# Designing a minibinder against a Carnobacterium minor capsid protein

The target is a minor capsid protein from Carnobacterium.

Target sequence: MGISVKSNFAGAFKKVKRKTERTQFILDQQIVKDSNFYAPFADGLLIGSSLVASEFGKGKLVWDTPYSRKLYWNPQFNFSTDKNPNAGAMWFERAKAEHIGEWLQIAQSEVKK

Starting binder: QTALEMLQQVPAENLQDGLVMPKIRGKDPDDEDDDELEAEYERFQAAYEREWLRSKARLERQLLPVAAVLAAEEAAEAQ

Backbone model:
């Protein structure tokens, strides 16, 4: 009967962080989807790069083509709307402006689960 | 149970900035060595990174008391 009781704060902290990672994973996917609603579409490489390069679950949402930065940061460019009528620059920021309330709602709901 | 209740109360609204870190990458070979343009894009990206790091640090501080309660609950259950 010589069992010591010990508190493992570092292990508990890791468990708590792991519980929040599920929420982050769901958020990351939703945010990429909502952002891509506003992204330029010519051959689909920009949107496709976000699905491959993003670190879902870690909050790092990546667009990675030779033209990503030029397209994102230059709203004065003329963007084709033939395949995506919502195409333009700054697609993450435009999605955030429209969906931030929904994203926060998702976060709150998933933490309660 | 208390640790779970505390986790549910972490405010999502404190994360409106820095909920994710967008990373806009890639270099257009036609821009050649435009150092001023590269610096401008890196400044924009750095702003996203600062928001993300600040938000992440705030979240981790908010999780500390939750982790302390969880550790105590687990220690009590092991007795």
């Amino acid at each position: 009967m010589g069992i010591s009781v010990k508190s493992n704060f570092a292990g508990a902290f890791k468990k708590v962080k792991r519980k929040t990672e599920r929420t982050q994973f769901i958020l990351d996917q939703q945010i990429v989807k909502d952002s891509n609603f506003y992204a330029p579409f010519a051959d689909g490489l920009l949107i496709g790069s976000s699905l491959v390069a993003s670190e879902f679950g870690k909050g790092k949402l990546v667009w990675d083509t030779p033209y990503s930065r030029k397209l994102y940061w230059n709203p004065q460019f003329n963007f084709s709307t033939d395949k995506n009528p919502n195409a333009g620059a700054m697609w993450f920021e435009r999605a955030k402006a429209e969906h931030i309330g929904e994203w926060l709602q998702i976060a709150q709901s998933e933490v309660k689960k | 149970q208390t640790a779970l209740e505390m986790l549910q109360q972490v405010p999502a609204e404190n994360l409106q900035d820095g909920l994710v870190m967008p990373k806009i990458r890639g270099k257009d070979p036609d821009d050649e060595d435009d150092d001023e343009l590269e610096a401008e894009y890196e400044r924009f990206q750095a702003a996203y990174e600062r928001e993300w790091l600040r938000s992440k640090a705030r979240l981790e501080r908010q999780l500390l008391p939750v982790a302390a309660v969880l550790a105590a609950e687990e220690a009590a259950e092991a007795q």

Nothing here is measured in a lab: all structures and outcomes are computed predictions.

## Step 1

Problem: By your best estimate, does Y48A+L63F+E74D strengthen, weaken or preserve the starting design's predicted binding?

Solution: It weakens it greatly, by this prediction. Binder Tyr48 hydrogen-bonds to target Tyr72 and Glu93 and rests against Trp73 and Phe92; alanine keeps none of this. Binder Phe63 retains target Val16 but loses Phe13 and Thr20, while binder Asp74 preserves the salt bridge to target Lys15. Either loss could matter. The starting design remains the incumbent, the best so far and the basis for the next step.

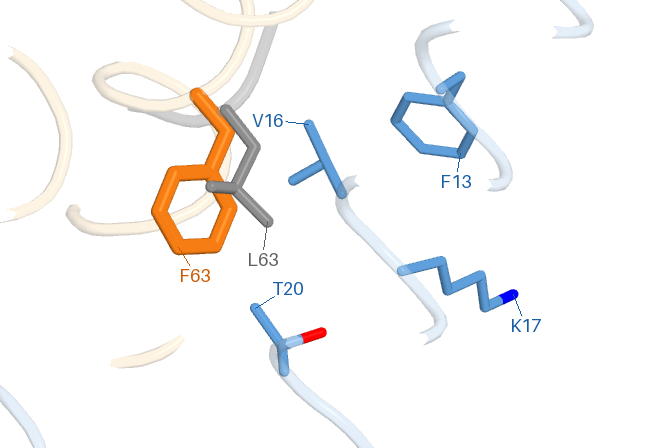
L63F beside target Phe13, Val16 and Thr20, with the old side chain gray, the new one orange and target residues blue. In every panel, a dashed line is a polar contact in that particular model; the text follows the consensus of the predictions, so the two can differ.

## Step 2

Problem: Is the R25K+E42P+L63F variant predicted to bind more tightly than the incumbent?

Solution: No, far less tightly, and the model cannot place it reliably. In the incumbent, binder Arg25 pairs with target Asp64, and binder Glu42 with target Arg69. Proline removes the latter pairing's negative charge and may distort the second helix, though its effect is not isolated.

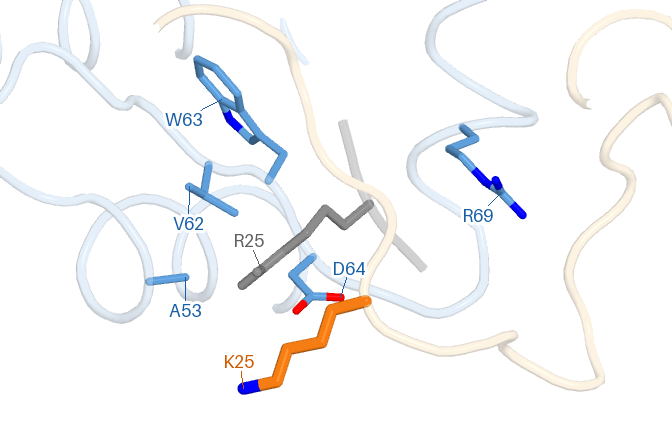
R25K near target Val62, Trp63 and Asp64, with the variant overlaid on the earlier pose.

## Step 3

Problem: Describe the predicted binding consequence of Q16R+I24F+F44K.

Solution: Improvement. On the binder's strand, Phe24 keeps isoleucine's contacts with target Ser68, Arg69 and Tyr72 and also reaches Trp63 and Trp91. The larger ring plausibly fills this aromatic pocket better, although its companions may contribute. Binder Arg16 retains the backbone hydrogen bond to target Lys96, and binder Lys44 still lies against target Trp73. This variant becomes the incumbent.

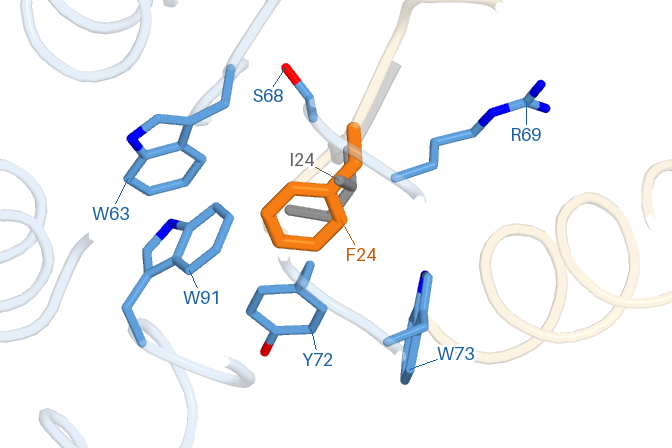
I24F among target Trp63, Ser68, Arg69, Tyr72 and Trp91.

## Step 4

Problem: Statement: L7A+F24Y+L63I is predicted to impair recognition of the target. True?

Solution: True, predicted recognition is severely impaired, and no dependable arrangement emerges. Alanine shortens binder Leu7, which touches target Val16, Lys19 and Val111. Tyrosine adds a hydroxyl to the binder's pocket-filling ring, and isoleucine moves the branch at position 63 closer to the backbone. Any of these might spoil the fit.

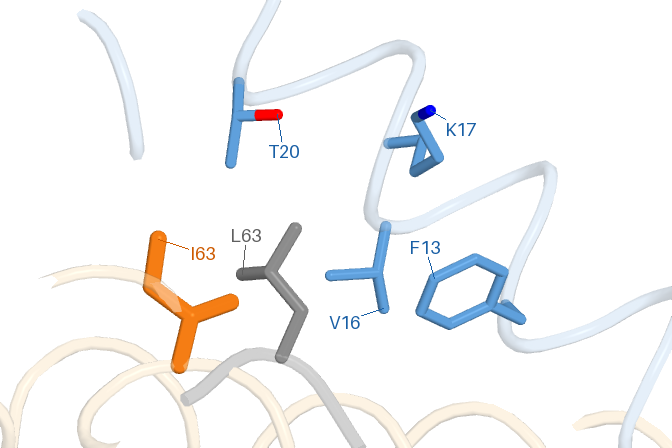
L63I near target Phe13, Val16 and Thr20, with the variant overlaid on the earlier pose.

## Step 5

Problem: Is Q8W+D28S+L70A likely to strengthen predicted binding?

Solution: No, it is predicted to weaken it. Binder Ser28 keeps the loop's backbone hydrogen bond to target Pro66 but loses the salt bridge to Lys70. Binder Ala70 gives up target Lys15 and only grazes Ala12. Binder Trp8 meets the same target residues as glutamine, Val111 and Lys112, apparently offering too little compensation.

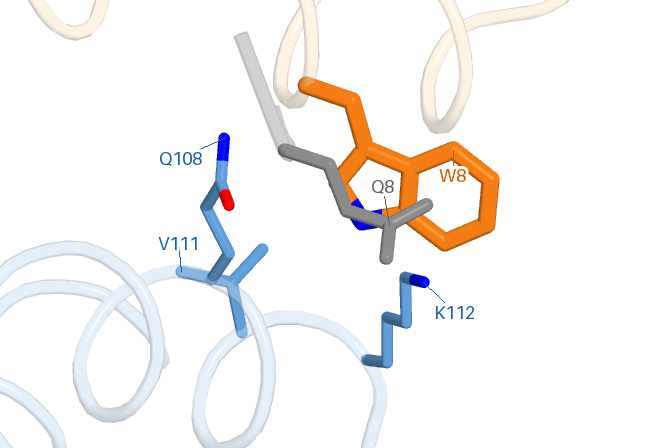
Q8W beside target Gln108, Val111 and Lys112.

## Step 6

Problem: Tell me whether K23E+F24I+K44L gains or loses predicted affinity.

Solution: Neither; predicted affinity is about unchanged. Binder Glu23 turns a like-charge encounter with target Lys60 into a salt bridge, but binder Ile24 no longer reaches target Trp63 and Trp91. Binder Leu44 keeps target Trp73. Gain and loss may cancel, and the incumbent stays.

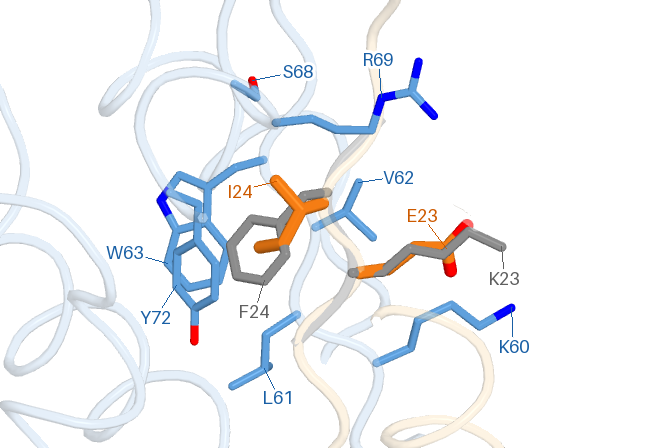
F24I and K23E with target Lys60, Val62, Trp63 and Tyr72.

## Step 7

Problem: Would you estimate that L19Q+F24E+L70V strengthens, weakens or preserves predicted binding?

Solution: It weakens it sharply in the model, leaving the binder's placement uncertain. Glutamate at binder position 24 would put a charge in the aromatic pocket, a plausible cause. The other substitutions also remove leucines that rest on the target, binder Leu19 on Gln24 and binder Leu70 on Ala12 and Lys15.

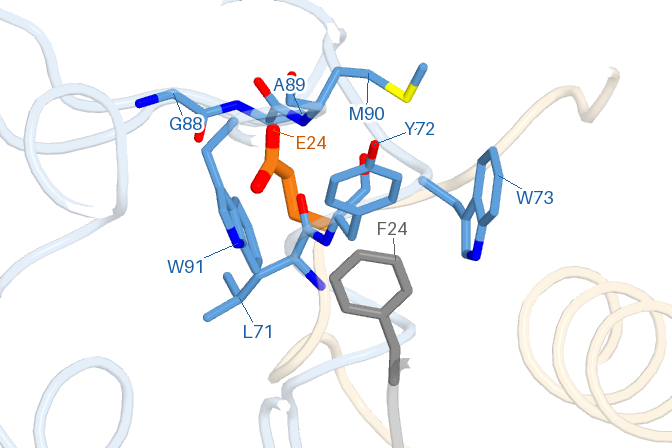
F24E near target Tyr72, Trp73 and Trp91, with the variant overlaid on the earlier pose.

## Step 8

Problem: Is V20A+A67E+A68D expected to bind more tightly than the incumbent?

Solution: No, much less tightly in the prediction. Binder Val20 nestles among target Ile31, Gly59, Leu61 and Phe92, whereas alanine reaches only Leu61. Binder Ala67 and Ala68 lie on the nonpolar patch around target Phe9, which probably suits acids poorly. Neither replacement holds a steady contact, and the binder shifts.

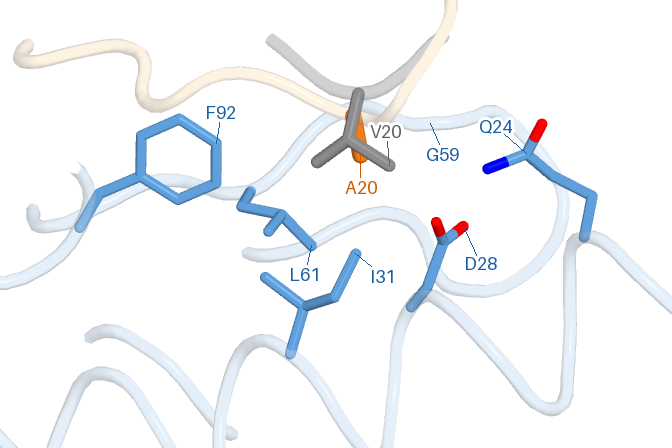
V20A among target Ile31, Gly59, Leu61 and Phe92.

## Step 9

Problem: What is the predicted binding consequence of K23E+E51R+W52R?

Solution: Improvement. Binder Glu23 again forms a salt bridge with target Lys60, this time with binder Phe24 in place. Binder Arg52 keeps tryptophan's hydrogen bond to the backbone of target Lys58. The new arginines at 51 and 52 sit near like charges, target Lys96 and Lys60 respectively, so the salt bridge is the most plausible benefit, though it is not tested alone. All three substitutions enter the incumbent.

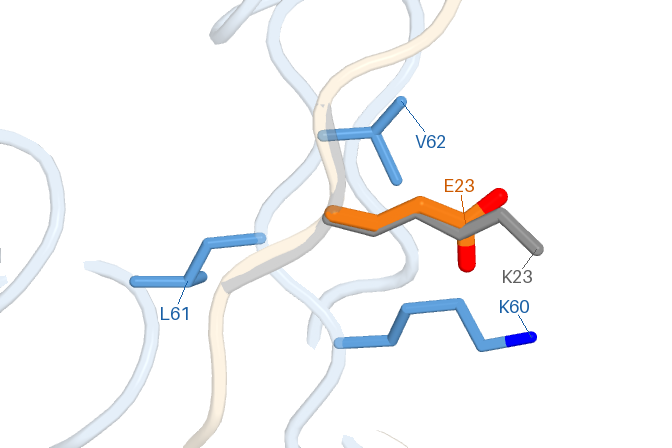
K23E beside target Lys60, Leu61 and Val62.

## Step 10

Problem: Statement: Q8H+A12Y+D17N would impair modelled recognition. True?

Solution: True, modelled recognition is impaired. Binder His8 gains a hydrogen bond to target Gln108, but binder Gln9 loses its own. Binder Tyr12 trades target Gln108 for Leu104, and binder Pro11 leaves target Thr23 and Val111, suggesting a disturbed first helix. Binder Asn17 also drops a faint contact with target Lys96.

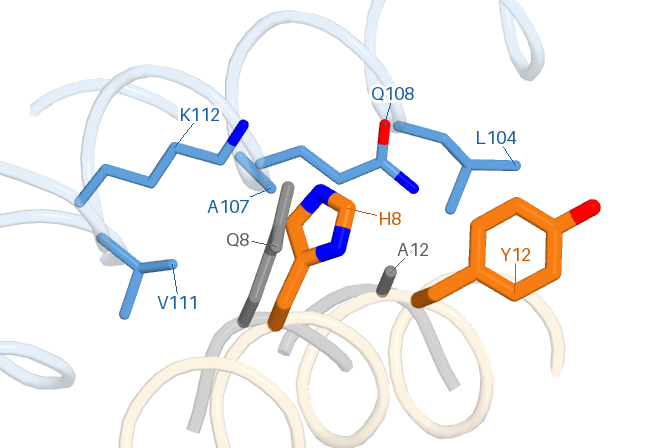
Q8H and A12Y near target Leu104, Gln108 and Lys112.

## Step 11

Problem: Is K44S+Y48Q+L70K likely to strengthen computed binding?

Solution: No, computed binding weakens greatly. Binder positions 44 and 48 both let go of target Trp73, and the hydrogen bonds to target Tyr72 and Glu93 vanish. Binder Lys70 replaces leucine's packing with a positive charge near target Lys19. The binder shifts, perhaps because both regions loosen together.

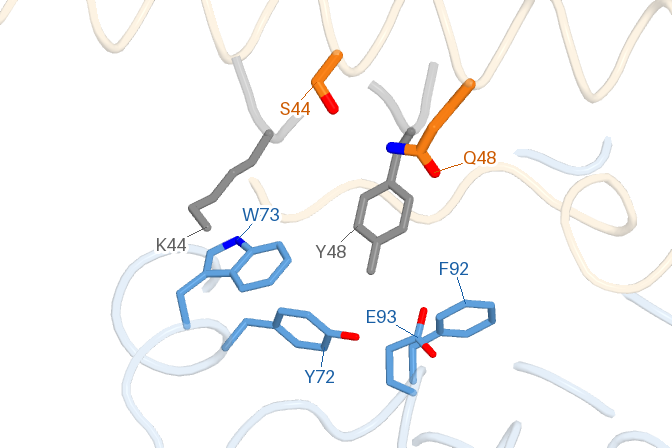
Y48Q and K44S with target Tyr72, Trp73, Phe92 and Glu93.

## Step 12

Problem: Tell me whether L7Y+E42Q+Y48D gains or loses modelled affinity.

Solution: It loses a great deal of modelled affinity. Binder Asp48 keeps none of tyrosine's contacts, and neutral Gln42 forfeits the salt bridge to target Arg69. Binder Tyr7 retains target Val111 but loses Val16 and Lys19, so the ring seems a poor stand-in for leucine.

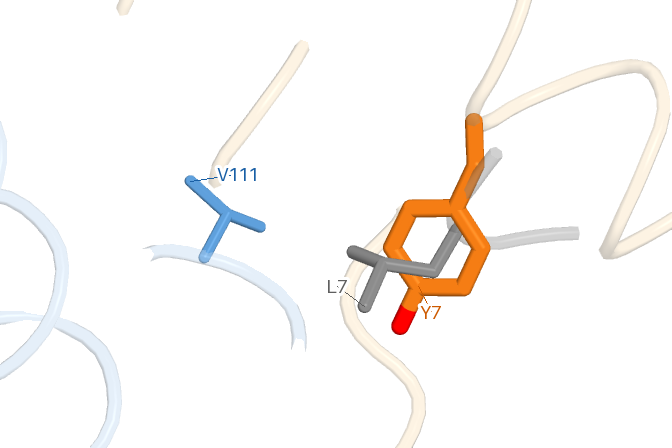
L7Y beside target Val111, with the old binder overlaid on the new pose.

## Step 13

Problem: What is your best estimate: does L7I+D28S+A67L strengthen, weaken or preserve predicted binding?

Solution: It weakens it severely, by this prediction. Binder Ile7 loses leucine's steady contacts despite its equal size, and Ser28 again lacks the bridge to target Lys70. Binder Leu67 leaves target Phe9, Ala12 and Phe13 and merely brushes Val16 and Thr20, suggesting that alanine's site has little spare room.

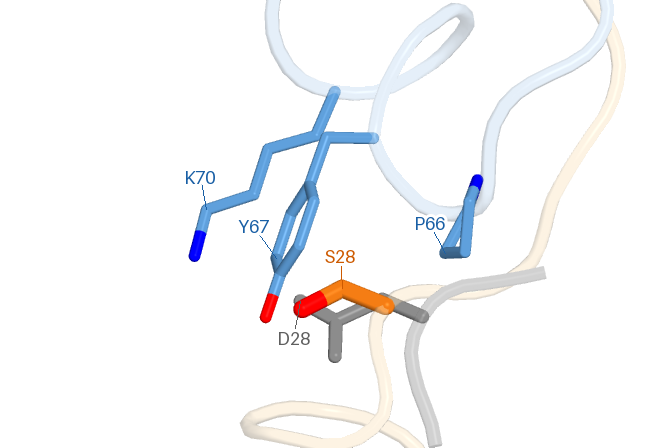
D28S beside target Pro66, Tyr67 and Lys70.

## Step 14

Problem: Does R16K+K27F+Y48Q bind more tightly than the incumbent in the model?

Solution: No, it is modelled to bind far less tightly. Binder Gln48 only skims target Trp73 and Glu93, without tyrosine's hydrogen bonds. Binder Lys16 exchanges a backbone hydrogen bond to target Lys96 for contact with Ile100, and binder Phe27 gains a backbone hydrogen bond to target Pro66. Given steps 1, 11 and 12, the missing tyrosine is the leading suspect.

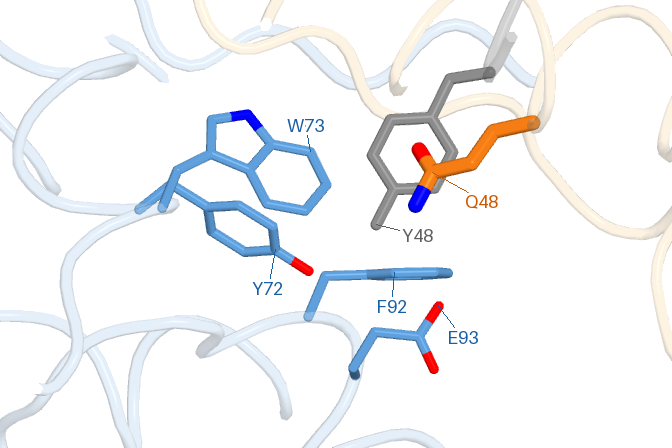
Y48Q among target Tyr72, Trp73, Phe92 and Glu93.

## Step 15

Problem: Give a verdict on the predicted binding consequence of A12I+L59H+A72R.

Solution: Decline. Binder Ile12 adds contact with target Leu104, but binder Gln8 and Gln9 lose contacts with target Gln108. Binder His59 grazes target Thr20 as leucine does, and binder Arg72 loses a marginal touch on target Ser7. With other contacts gained elsewhere, the changes do not clearly explain the result.

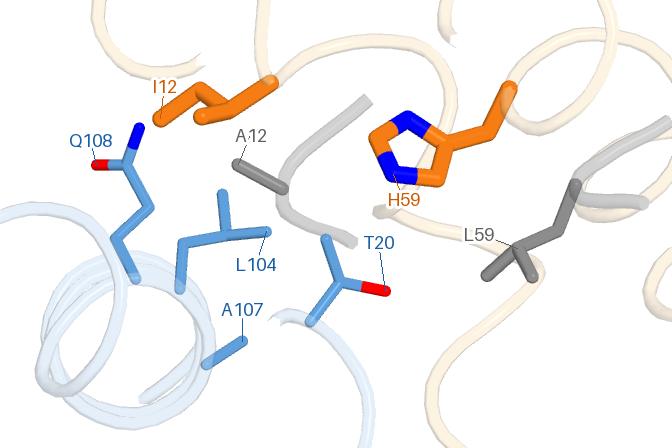
A12I and L59H with target Thr20, Leu104 and Gln108.

## Step 16

Problem: Statement: L4I+E60Y+A71Q is expected to impair recognition. True?

Solution: Not true; predicted recognition stays about steady. Binder Gln71 turns alanine's glancing contacts into packing against target Val5, Asn8 and Phe9, with a hydrogen bond to the Val5 backbone. This may offset the salt bridge lost between binder Glu60 and target Lys17. Binder Ile4 keeps target Lys112 and adds Lys19. The incumbent is retained.

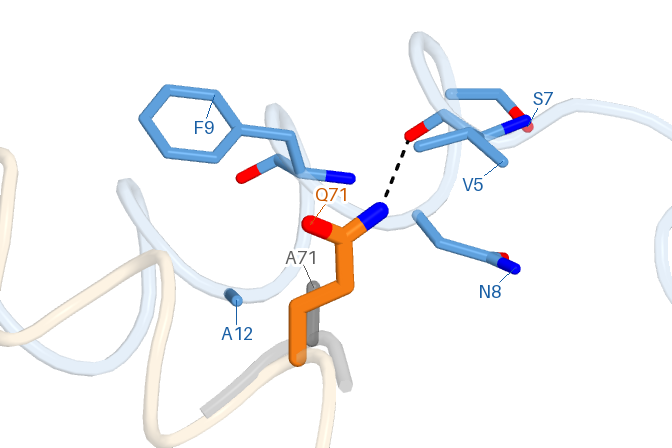
A71Q near target Val5, Asn8 and Phe9.

## Step 17

Problem: Is P11E+E49Y+L63F likely to strengthen predicted binding?

Solution: No, predicted binding is far weaker, with no trustworthy placement. Glutamate puts a charge where binder Pro11 meets target Thr23 and Val111, and phenylalanine may fit poorly in place of binder Leu63. Binder Glu49 has only a slight contact with target Lys60 to lose.

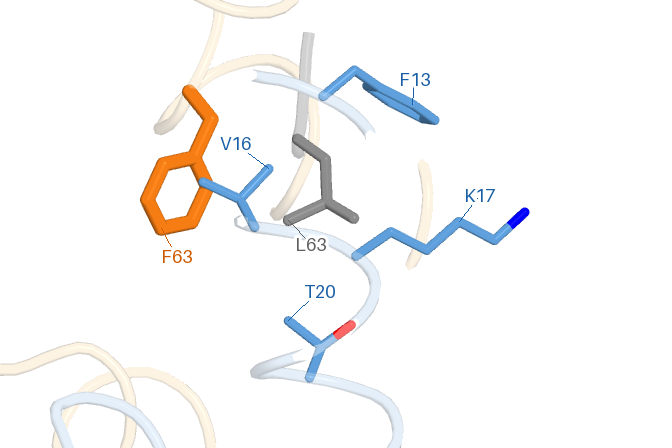
L63F near target Phe13, Val16, Lys17 and Thr20, with the variant overlaid on the earlier pose.

## Step 18

Problem: Does M21N+L70D+E74W gain or lose predicted affinity?

Solution: It loses predicted affinity heavily. Binder Asn21 keeps the strand's backbone pairing but loses methionine's contact with target Phe92. Binder Asp70 abandons target Ala12 and Lys15, and binder Trp74 swaps the salt bridge to target Lys15 for contact with Gly11. Backbone pairing apparently cannot make up for these losses.

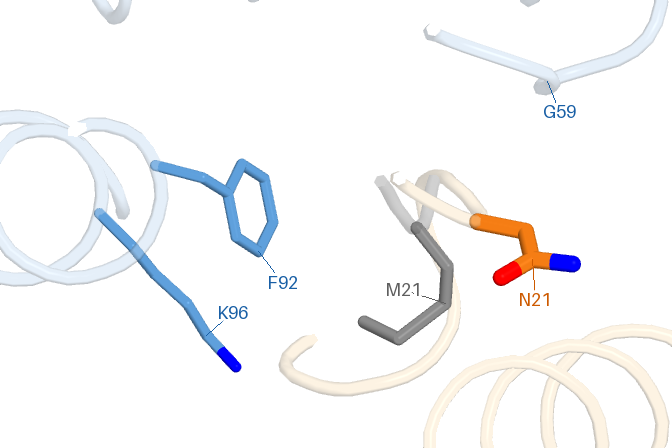
M21N near target Gly59, Phe92 and Lys96.

## Step 19

Problem: By your estimate, does A12G+E49D+V66T strengthen, weaken or preserve predicted binding?

Solution: It weakens it greatly, by this prediction. Binder Gly12 loses target Gln108, binder Thr66 loses target Val16, and binder Asp49 no longer brushes target Lys60. Each replacement is also generally less favorable in a helix, which may explain why such modest changes cost so much.

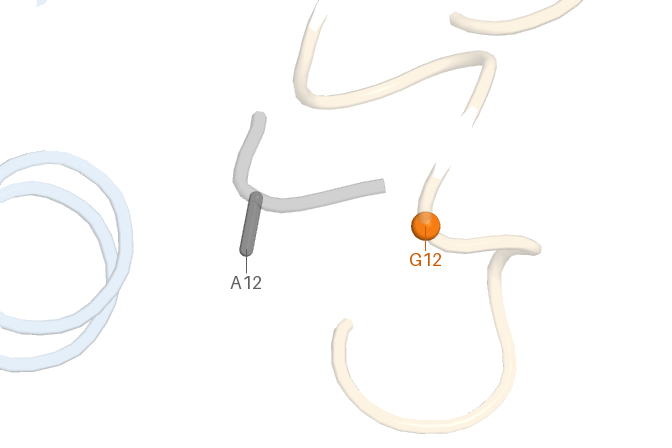
A12G with the old binder overlaid on the new pose and no target residue close enough to draw.

## The resulting design

The best design is the incumbent from step 9. It carries Q16R+K23E+I24F+F44K+E51R+W52R and is predicted to bind far better than the start.

Final binder: QTALEMLQQVPAENLRDGLVMPEFRGKDPDDEDDDELEAEYERKQAAYERRRLRSKARLERQLLPVAAVLAAEEAAEAQ

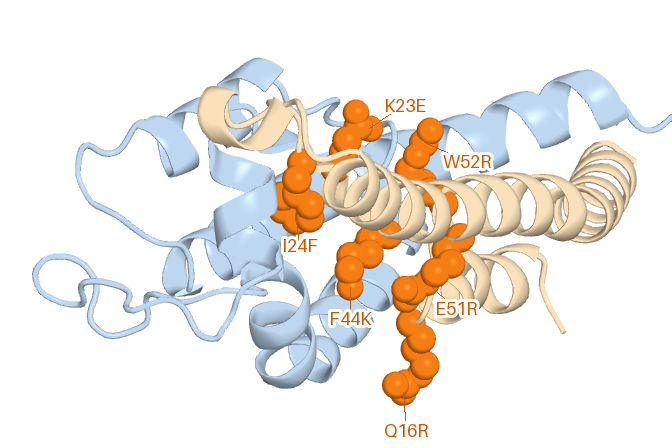
The whole final complex, with the target pale blue, the binder pale orange and side chains that differ from the start as orange spheres.

## What this target wants

Because substitutions come in groups, preferences at single positions are inferences. The predictions favor a binder strand paired with the backbone of target Gly59, Leu61 and Trp63. It should offer glutamate at 23 for target Lys60 and phenylalanine at 24 for the aromatic pocket, with nonpolar residues at 20 and 21.

On the binder's second helix, they favor Tyr48 for its ring and hydroxyl, then a nonpolar face of Leu63, Val66, small Ala67 and Ala68, and Leu70. On its first helix, they favor keeping Leu7, Pro11 and Ala12. Acids at binder positions 28, 42 and 74 complement target Lys70, Arg69 and Lys15 respectively, while binder positions 4, 44, 60 and 71 appear more tolerant.

The predictions argue against replacing binder Tyr48, adding charge to the aromatic pocket or nonpolar face, and introducing new helix breakers. Even swapping leucine for isoleucine at binder position 7 or 63 accompanies a large predicted loss, so shape seems to matter there as well as hydrophobicity.